A binder at this site on bacterial cyclic pyranopterin monophosphate synthase faced a mixed chemical problem: a helix bearing greasy side chains among lysine and arginine, with a strand and charged loops nearby. Covering such a surface means burying nonpolar atoms without stranding polar ones.

The target sequence: MDKLTHFNAQGEAHMVDVAAKSVTHRTAIAAGEIDVSPDTLERIKSGQIKKGDVLSVARLAAIMATKRTSDLIPLCHPLPLTHVNVEFELTDNGVYCECRCECDGKTGVEMEALTGVQIALLTIFDMCKAMDKGMVIKRVRLLEKAGGKSGHFKAQ

The starting minibinder, 67 residues long: VRRIESFGDFLIYALQHNPDPDDPAFIAYARRLLSDDQLELVLLMLRGEPTPEQWARARREVERALR

The predicted pose of the binder on its target:
Amino acid sequence: MDKLTHFNAQGEAHMVDVAAKSVTHRTAIAAGEIDVSPDTLERIKSGQIKKGDVLSVARLAAIMATKRTSDLIPLCHPLPLTHVNVEFELTDNGVYCECRCECDGKTGVEMEALTGVQIALLTIFDMCKAMDKGMVIKRVRLLEKAGGKSGHFKAQ
Amino acid sequence: VRRIESFGDFLIYALQHNPDPDDPAFIAYARRLLSDDQLELVLLMLRGEPTPEQWARARREVERALR
């Protein structure tokens, strides 16, 4: 049952305790990187020329992980994401990933964005681990969040 | 710009935009384009509850669409 669909006296779909907090549009962008060997990077580039099957699978996994974040992070509540975007860029040493999440809710979506990035990079790791023993996931971080009471945050 | 030419394309597009899997308008739209089996997979994926077998199928459909 969708707890957000119970109507209150104002005709809004809120629970009593949740009705005391405003629903706002919230966004977050997270990023991270995976360093891979030159041979692994060339393999990923080949796949990108053919529509990047490694990156395609990582994108699917990341999007799904954003939806399942409350299953993994005990203090996160389920959130109805309104949009998820996962982008990759090849770097000199590997792959850079960004995940943008949006929702209308009472809590921010930074954990969803961070989870999306982590799972994207773990998926790349998993698909390449047979050929690359030295991969490093690094710099997983929040780049930006907006909405909610705290206003806009943007990292350097 | 990604064209929707296959079930895998539809699946990625739907997951990115996260339509309400219980919205009758979305279901009616999707039913015109998808088999019953494909629709069931899309709805389960939108709810975030695929079985391991459904996950594996979704992965294969996305890989096929992008080749």

All structures and binding outcomes here were computed, not measured. The starting design could not be placed on the target with confidence. It was the first baseline, the best design so far, on which each variant was built and against which it was judged.

## Position 16

The first variant had serine in place of Gln16, in the binder's first helix, where no starting contacts could be assigned. The mutation greatly boosted predicted affinity. The binder now had a defined pose, with Ser16 pairing backbone to backbone with the target's Val84 and its hydroxyl also bonding to that residue's backbone. A short polar side chain probably let the helix approach the strand closely. This variant became the baseline.

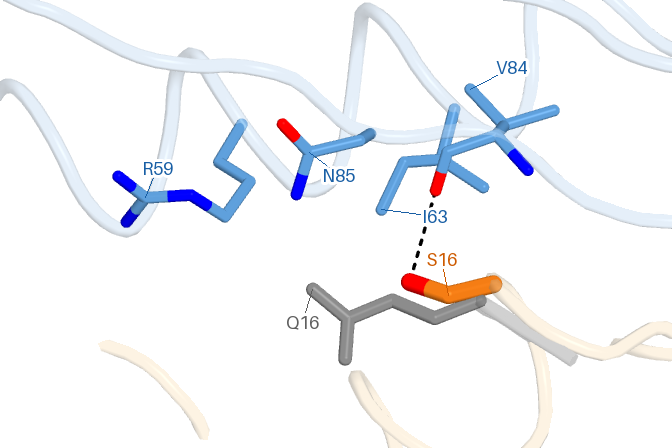
Serine (orange) in place of Gln16 (gray), with the target's Arg59, Ile63, Val84 and Asn85 in blue. Throughout, dashed lines are the polar contacts of just the one model drawn; the text goes by what most predictions agree on, which may be fewer bonds.

## Position 12

Next came serine in place of Ile12, a first-helix residue that lay against the target's Arg59, Leu60 and Ile63. This variant was predicted to bind far less tightly than the baseline. No reliable pose remained, presumably because serine could not cover the nonpolar patch that isoleucine had buried.

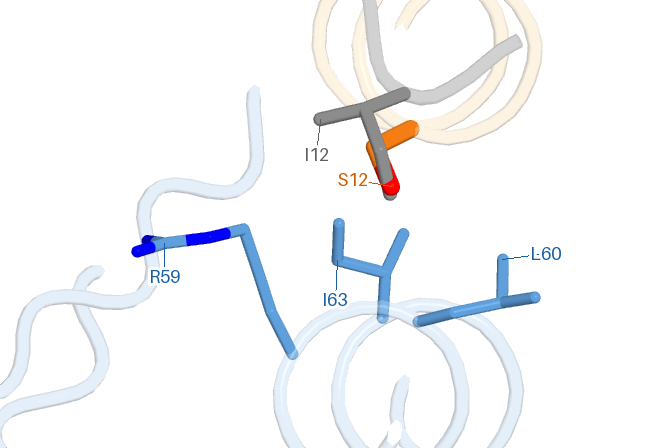
Serine in place of Ile12, with the target's Arg59, Leu60 and Ile63.

## Position 50

Lysine was tried in place of Pro50, a loop residue resting on the target's Met64. According to the model, this likely diminished binding severely. The binder could no longer be placed with confidence. Proline may have both stiffened the loop and offered the methionine a nonpolar ring, neither of which a flexible, charged lysine could do.

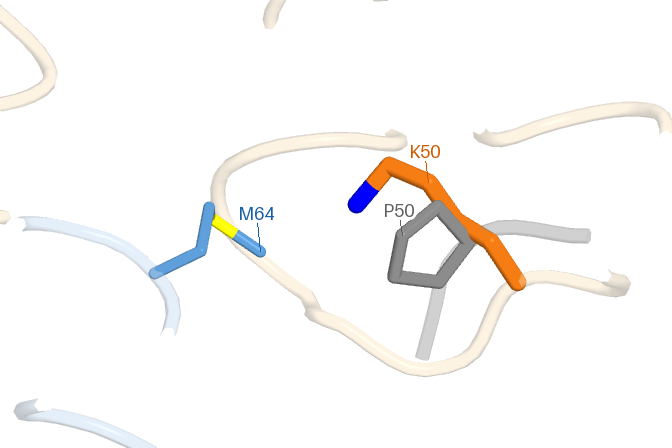
Lysine in place of Pro50, overlaid on the baseline pose, with the target's Met64.

## Position 62

In the fourth helix, methionine went in place of Val62, which touched the target's Val57 and Leu60. Its predicted effect was to weaken binding. Met62 kept Leu60 but reached to Lys51 and Gly52, and the pose shifted: the binder's Leu11 met Leu60, while its Glu63 left Val57. The longer side chain seemed to fit only by displacing the binder, so valine stayed.

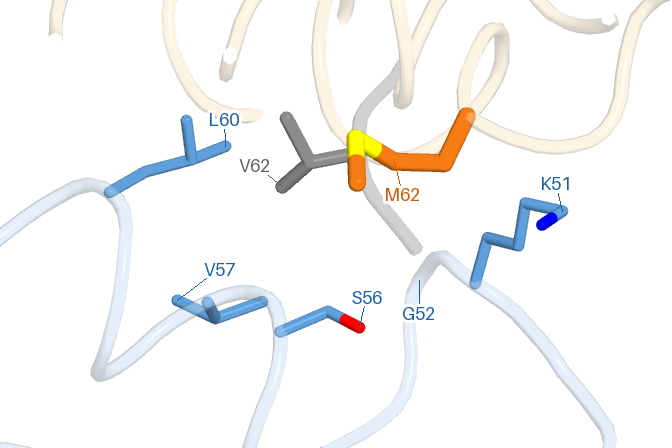
Methionine in place of Val62, with the target's Lys51, Gly52, Ser56, Val57 and Leu60.

## Position 18

This variant had glutamine in place of Asn18, a loop residue hydrogen-bonded to the target's Lys67 and to the backbone of Leu81. With this mutation, affinity was expected to fall sharply. The model found no convincing pose. The amide was the same, so the extra methylene probably carried it past its partners.

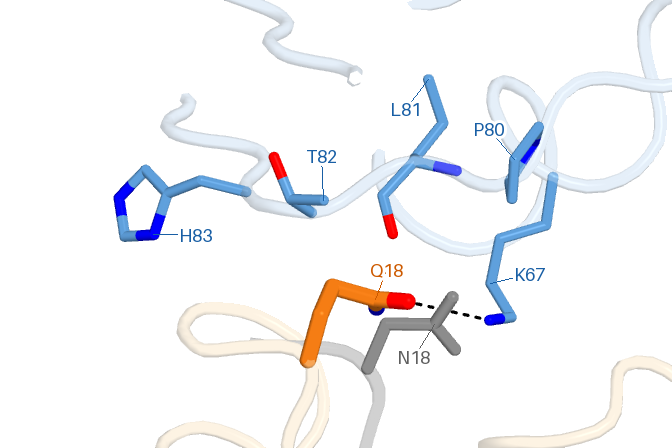
Glutamine in place of Asn18, with the target's Lys67, Pro80, Leu81, Thr82 and His83.

## Position 66

Alanine was put in place of Leu66, at the end of the fourth helix, where the leucine only grazed the target's Asp53 and Ser56. With alanine included, the binder was predicted to outbind the baseline. Ala66 settled against Lys51 and Gly52, suggesting that a smaller side chain let the helix end nestle into this polar loop. The mutation joined Ser16 in the baseline.

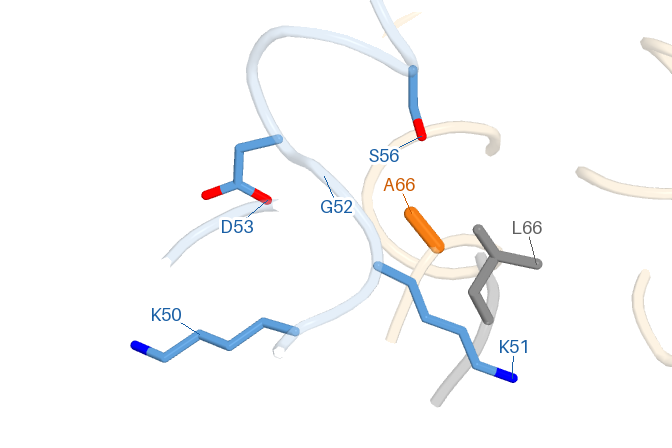
Alanine in place of Leu66, with the target's Lys50, Lys51, Gly52, Asp53 and Ser56.

## Position 45

In the third helix, phenylalanine was tried in place of Met45, which leaned on the target's Met64. The mutation left predicted affinity about the same. Phe45 made the same contact, so one large hydrophobic side chain apparently served as well as another. The baseline kept methionine.

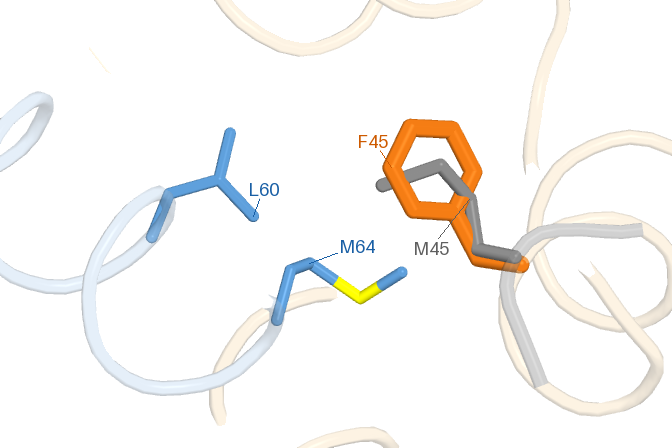
Phenylalanine in place of Met45, with the target's Leu60 and Met64.

## Positions 48 and 63

Two mutations came together: glutamate in place of Gly48 and serine in place of Glu63. Gly48, in a loop, brushed the target's Met64, while Glu63, in the fourth helix, touched Val57 and sat near the like-charged Asp53. This variant was computed to bind more tightly than the baseline.

Glu48 still only brushed Met64, whereas Ser63 lay against Gly52 and Asp53 and hydrogen-bonded to the Asp53 backbone. Trading repulsion for a hydrogen bond was a plausible explanation, but neither mutation was tested alone. Both were carried forward.

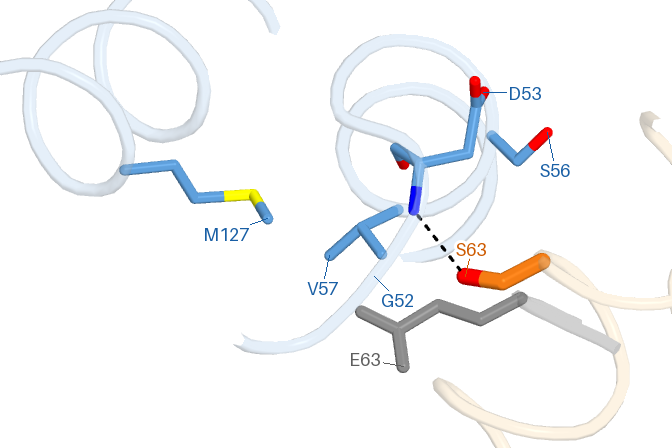
Serine in place of Glu63, with the target's Gly52, Asp53, Ser56, Val57 and Met127.

## Position 48

Aspartate then went in place of Glu48, which had only a glancing contact with the target's Met64. By the model's account, this likely had little effect on binding. Asp48 gained a backbone hydrogen bond to the target's Arg68, to no evident benefit. The position seemed indifferent to the length of its acid, and glutamate stayed.

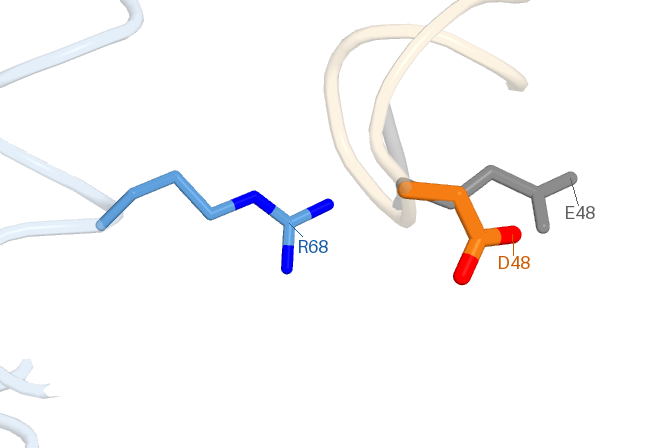
Aspartate in place of Glu48, with the target's Arg68.

## Position 58

Glutamate was tried in place of Ala58, a fourth-helix residue just within reach of the target's Leu60. Its modelled effect was to weaken binding drastically. No dependable pose survived. The slight original contact may have concealed a tight space, ill suited to a larger, charged group.

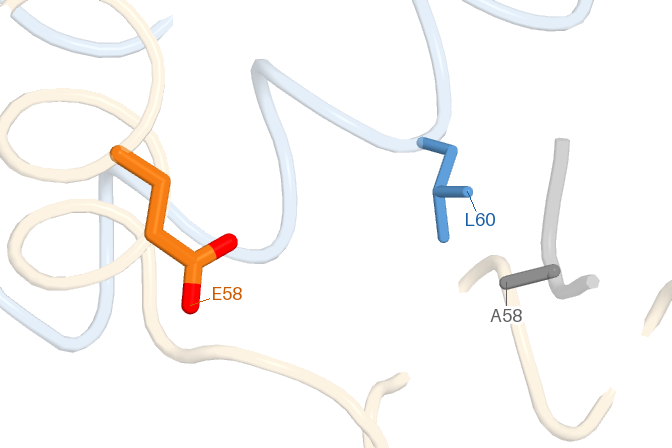
Glutamate in place of Ala58, overlaid on the baseline pose, with the target's Leu60.

## Positions 17 and 18

This variant combined tyrosine in place of His17, which ended the first helix against the target's His83, with phenylalanine in place of Asn18, the hydrogen-bonding partner of Lys67 and Leu81. With this pair, affinity was expected to drop steeply.

Tyr17 still touched His83, and Phe18 lay against Lys67, Leu81 and Thr82. However, the asparagine's hydrogen bonds were gone, as was the bond from the binder's Ser16 hydroxyl to Val84. Packing apparently could not replace these polar links, although the blame could not be divided between the mutations.

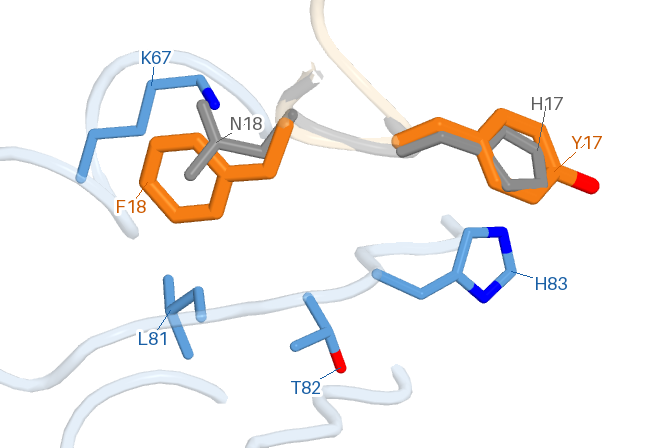
Tyrosine in place of His17 and phenylalanine in place of Asn18, with the target's Lys67, Leu81, Thr82 and His83.

## Position 58 with valine

Valine went in place of Ala58, again at the edge of the target's Leu60. Carrying it, the binder was predicted to fall far short of the baseline. Val58 still hardly met Leu60, while the binder's Leu11 gained that residue and its Ile12 lost the target's Ile63. These small changes did not fully explain so large a loss, though they hinted that added bulk disturbed the helices' seating.

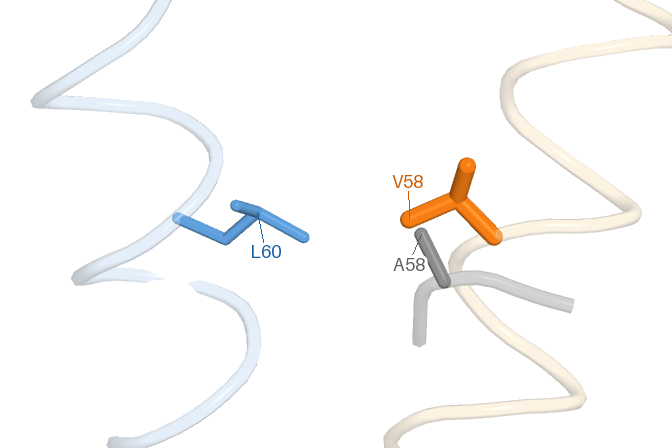
Valine in place of Ala58, with the target's Leu60.

## Positions 16 and 17

Isoleucine in place of Ser16 was paired with tyrosine in place of His17. The serine had hydrogen-bonded to the target's Val84, and the histidine had touched His83. The mutations badly compromised predicted affinity.

Ile16 kept the backbone pairing but had no hydroxyl to offer, and Tyr17 stayed on His83. Farther off, the binder's Glu49 lost its packing and salt bridge with the target's Arg68, and the binder's Arg2 moved from the like-charged target Arg59. The missing hydroxyl was a reasonable suspect, but Tyr17, never tested alone, could also have been responsible.

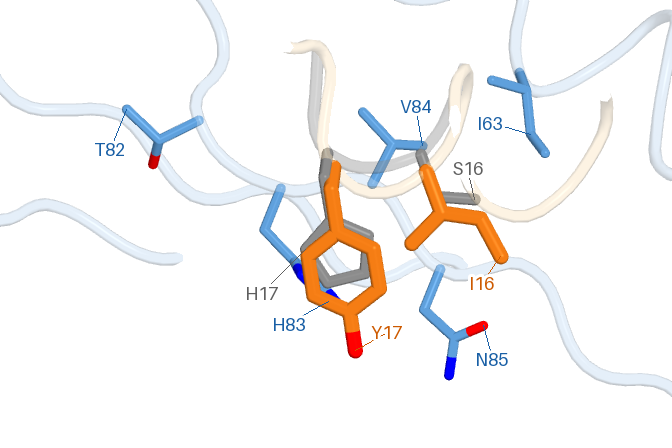
Isoleucine in place of Ser16 and tyrosine in place of His17, with the target's Ile63, Thr82, His83, Val84 and Asn85.

## Position 63

Arginine was put in place of Ser63, which sat against the target's Gly52 and Asp53 and bonded to the latter's backbone. This variant was modelled as binding much less tightly than the baseline.

Arg63 touched Val57 and formed a salt bridge with Asp53, but gave up the backbone bond. The binder's Glu48 gained contact with the target's Lys67, while its Glu49 lost Arg68, salt bridge included. A close fit to the loop evidently mattered more than complementary charge.

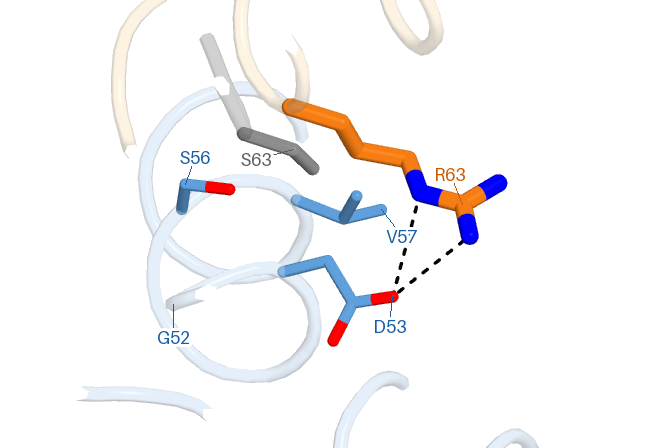
Arginine in place of Ser63, with the target's Gly52, Asp53, Ser56 and Val57.

## Position 58 with phenylalanine

Phenylalanine was tried in place of Ala58, which skimmed the target's Leu60. The model indicated that this likely diminished binding greatly. It yielded no trustworthy pose. With acidic, branched and aromatic replacements all faring poorly, size looked like the common cause.

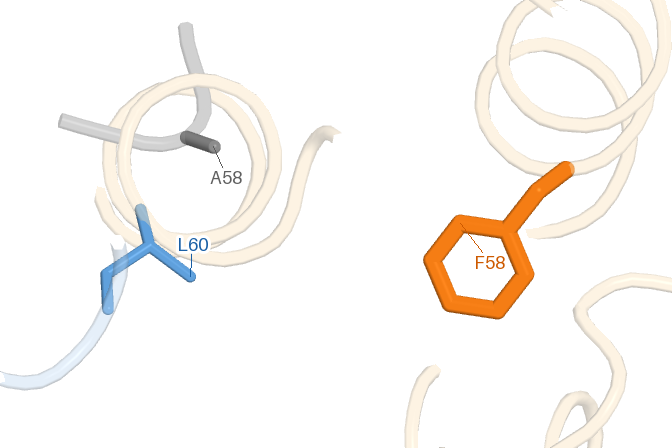
Phenylalanine in place of Ala58, overlaid on the baseline pose, with the target's Leu60.

## Position 12 with lysine

Lysine went in place of Ile12, on the patch formed by the target's Arg59, Leu60 and Ile63. The predicted result was much weaker binding. As with serine, the pose became uncertain. Both replacements probably failed to supply a compact hydrophobic surface, and lysine also brought positive charge toward Arg59.

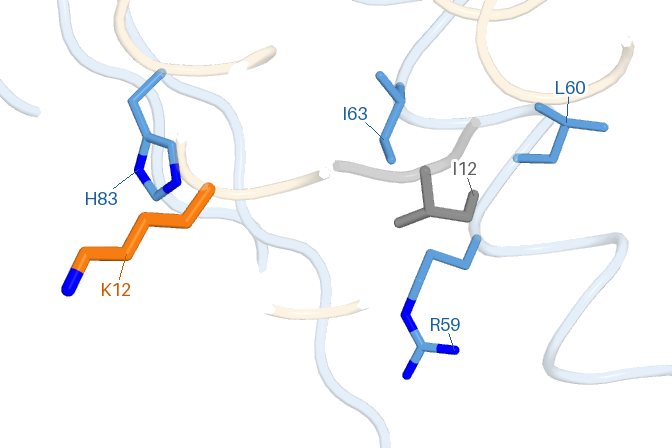
Lysine in place of Ile12, overlaid on the baseline pose, with the target's Arg59, Leu60, Ile63 and His83.

## Positions 16 and 45

This variant had alanine in place of Ser16, the partner of the target's Val84, and glutamine in place of Met45, which rested on Met64. With these mutations, affinity was expected to decrease markedly. No pose could be assigned with confidence. One mutation removed a hydroxyl and the other made a hydrophobic contact polar, and either might have sufficed.

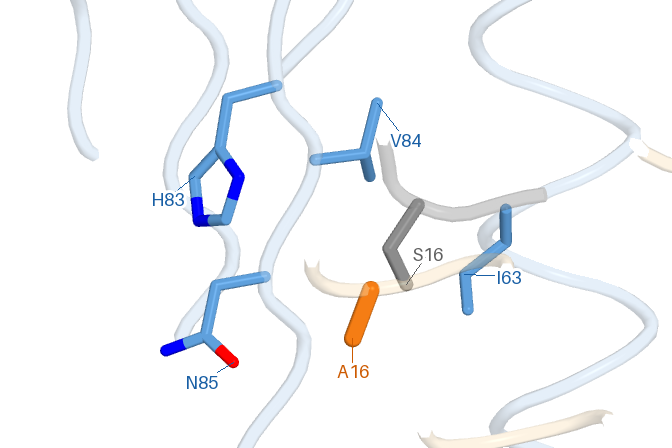
Alanine in place of Ser16, with the target's Ile63, His83, Val84 and Asn85.

## What the target wanted

The best design carried Ser16, Glu48, Ser63 and Ala66. It had a confidently modelled interface and was predicted to bind far better than the start.

Its sequence: VRRIESFGDFLIYALSHNPDPDDPAFIAYARRLLSDDQLELVLLMLREEPTPEQWARARREVSRAAR

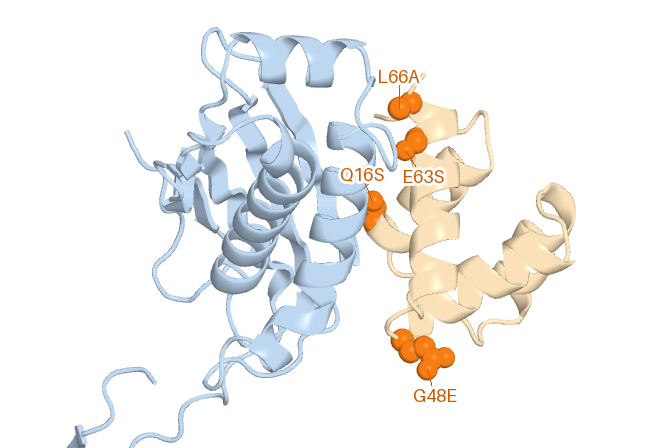
The final complex, with the target pale blue, the binder pale orange and side chains that differ from the start as orange spheres.

The predictions favored hydrophobic cover for the target's helix: binder Ile12 on Arg59, Leu60 and Ile63, a compact Val62 on Ser56 and Leu60, and methionine or phenylalanine at position 45 on Met64. The binder's Leu15 and Trp55 also covered Met64 but were never varied, and Pro50 was best left alone.

Around that core, they favored short polar side chains that reached the target's backbone: Ser16 to Val84, Asn18 to Leu81 (and to the Lys67 side chain), and Ser63 to Asp53. Binder His17 rested on His83, and Glu49 formed a salt bridge with Arg68. Alanine suited positions 58 and 66, while position 48 accepted either acid.

They disfavored polar residues at position 12, added bulk at 58 or 62, and longer side chains at 16, 18 or 63, even where these offered extra packing or a new salt bridge.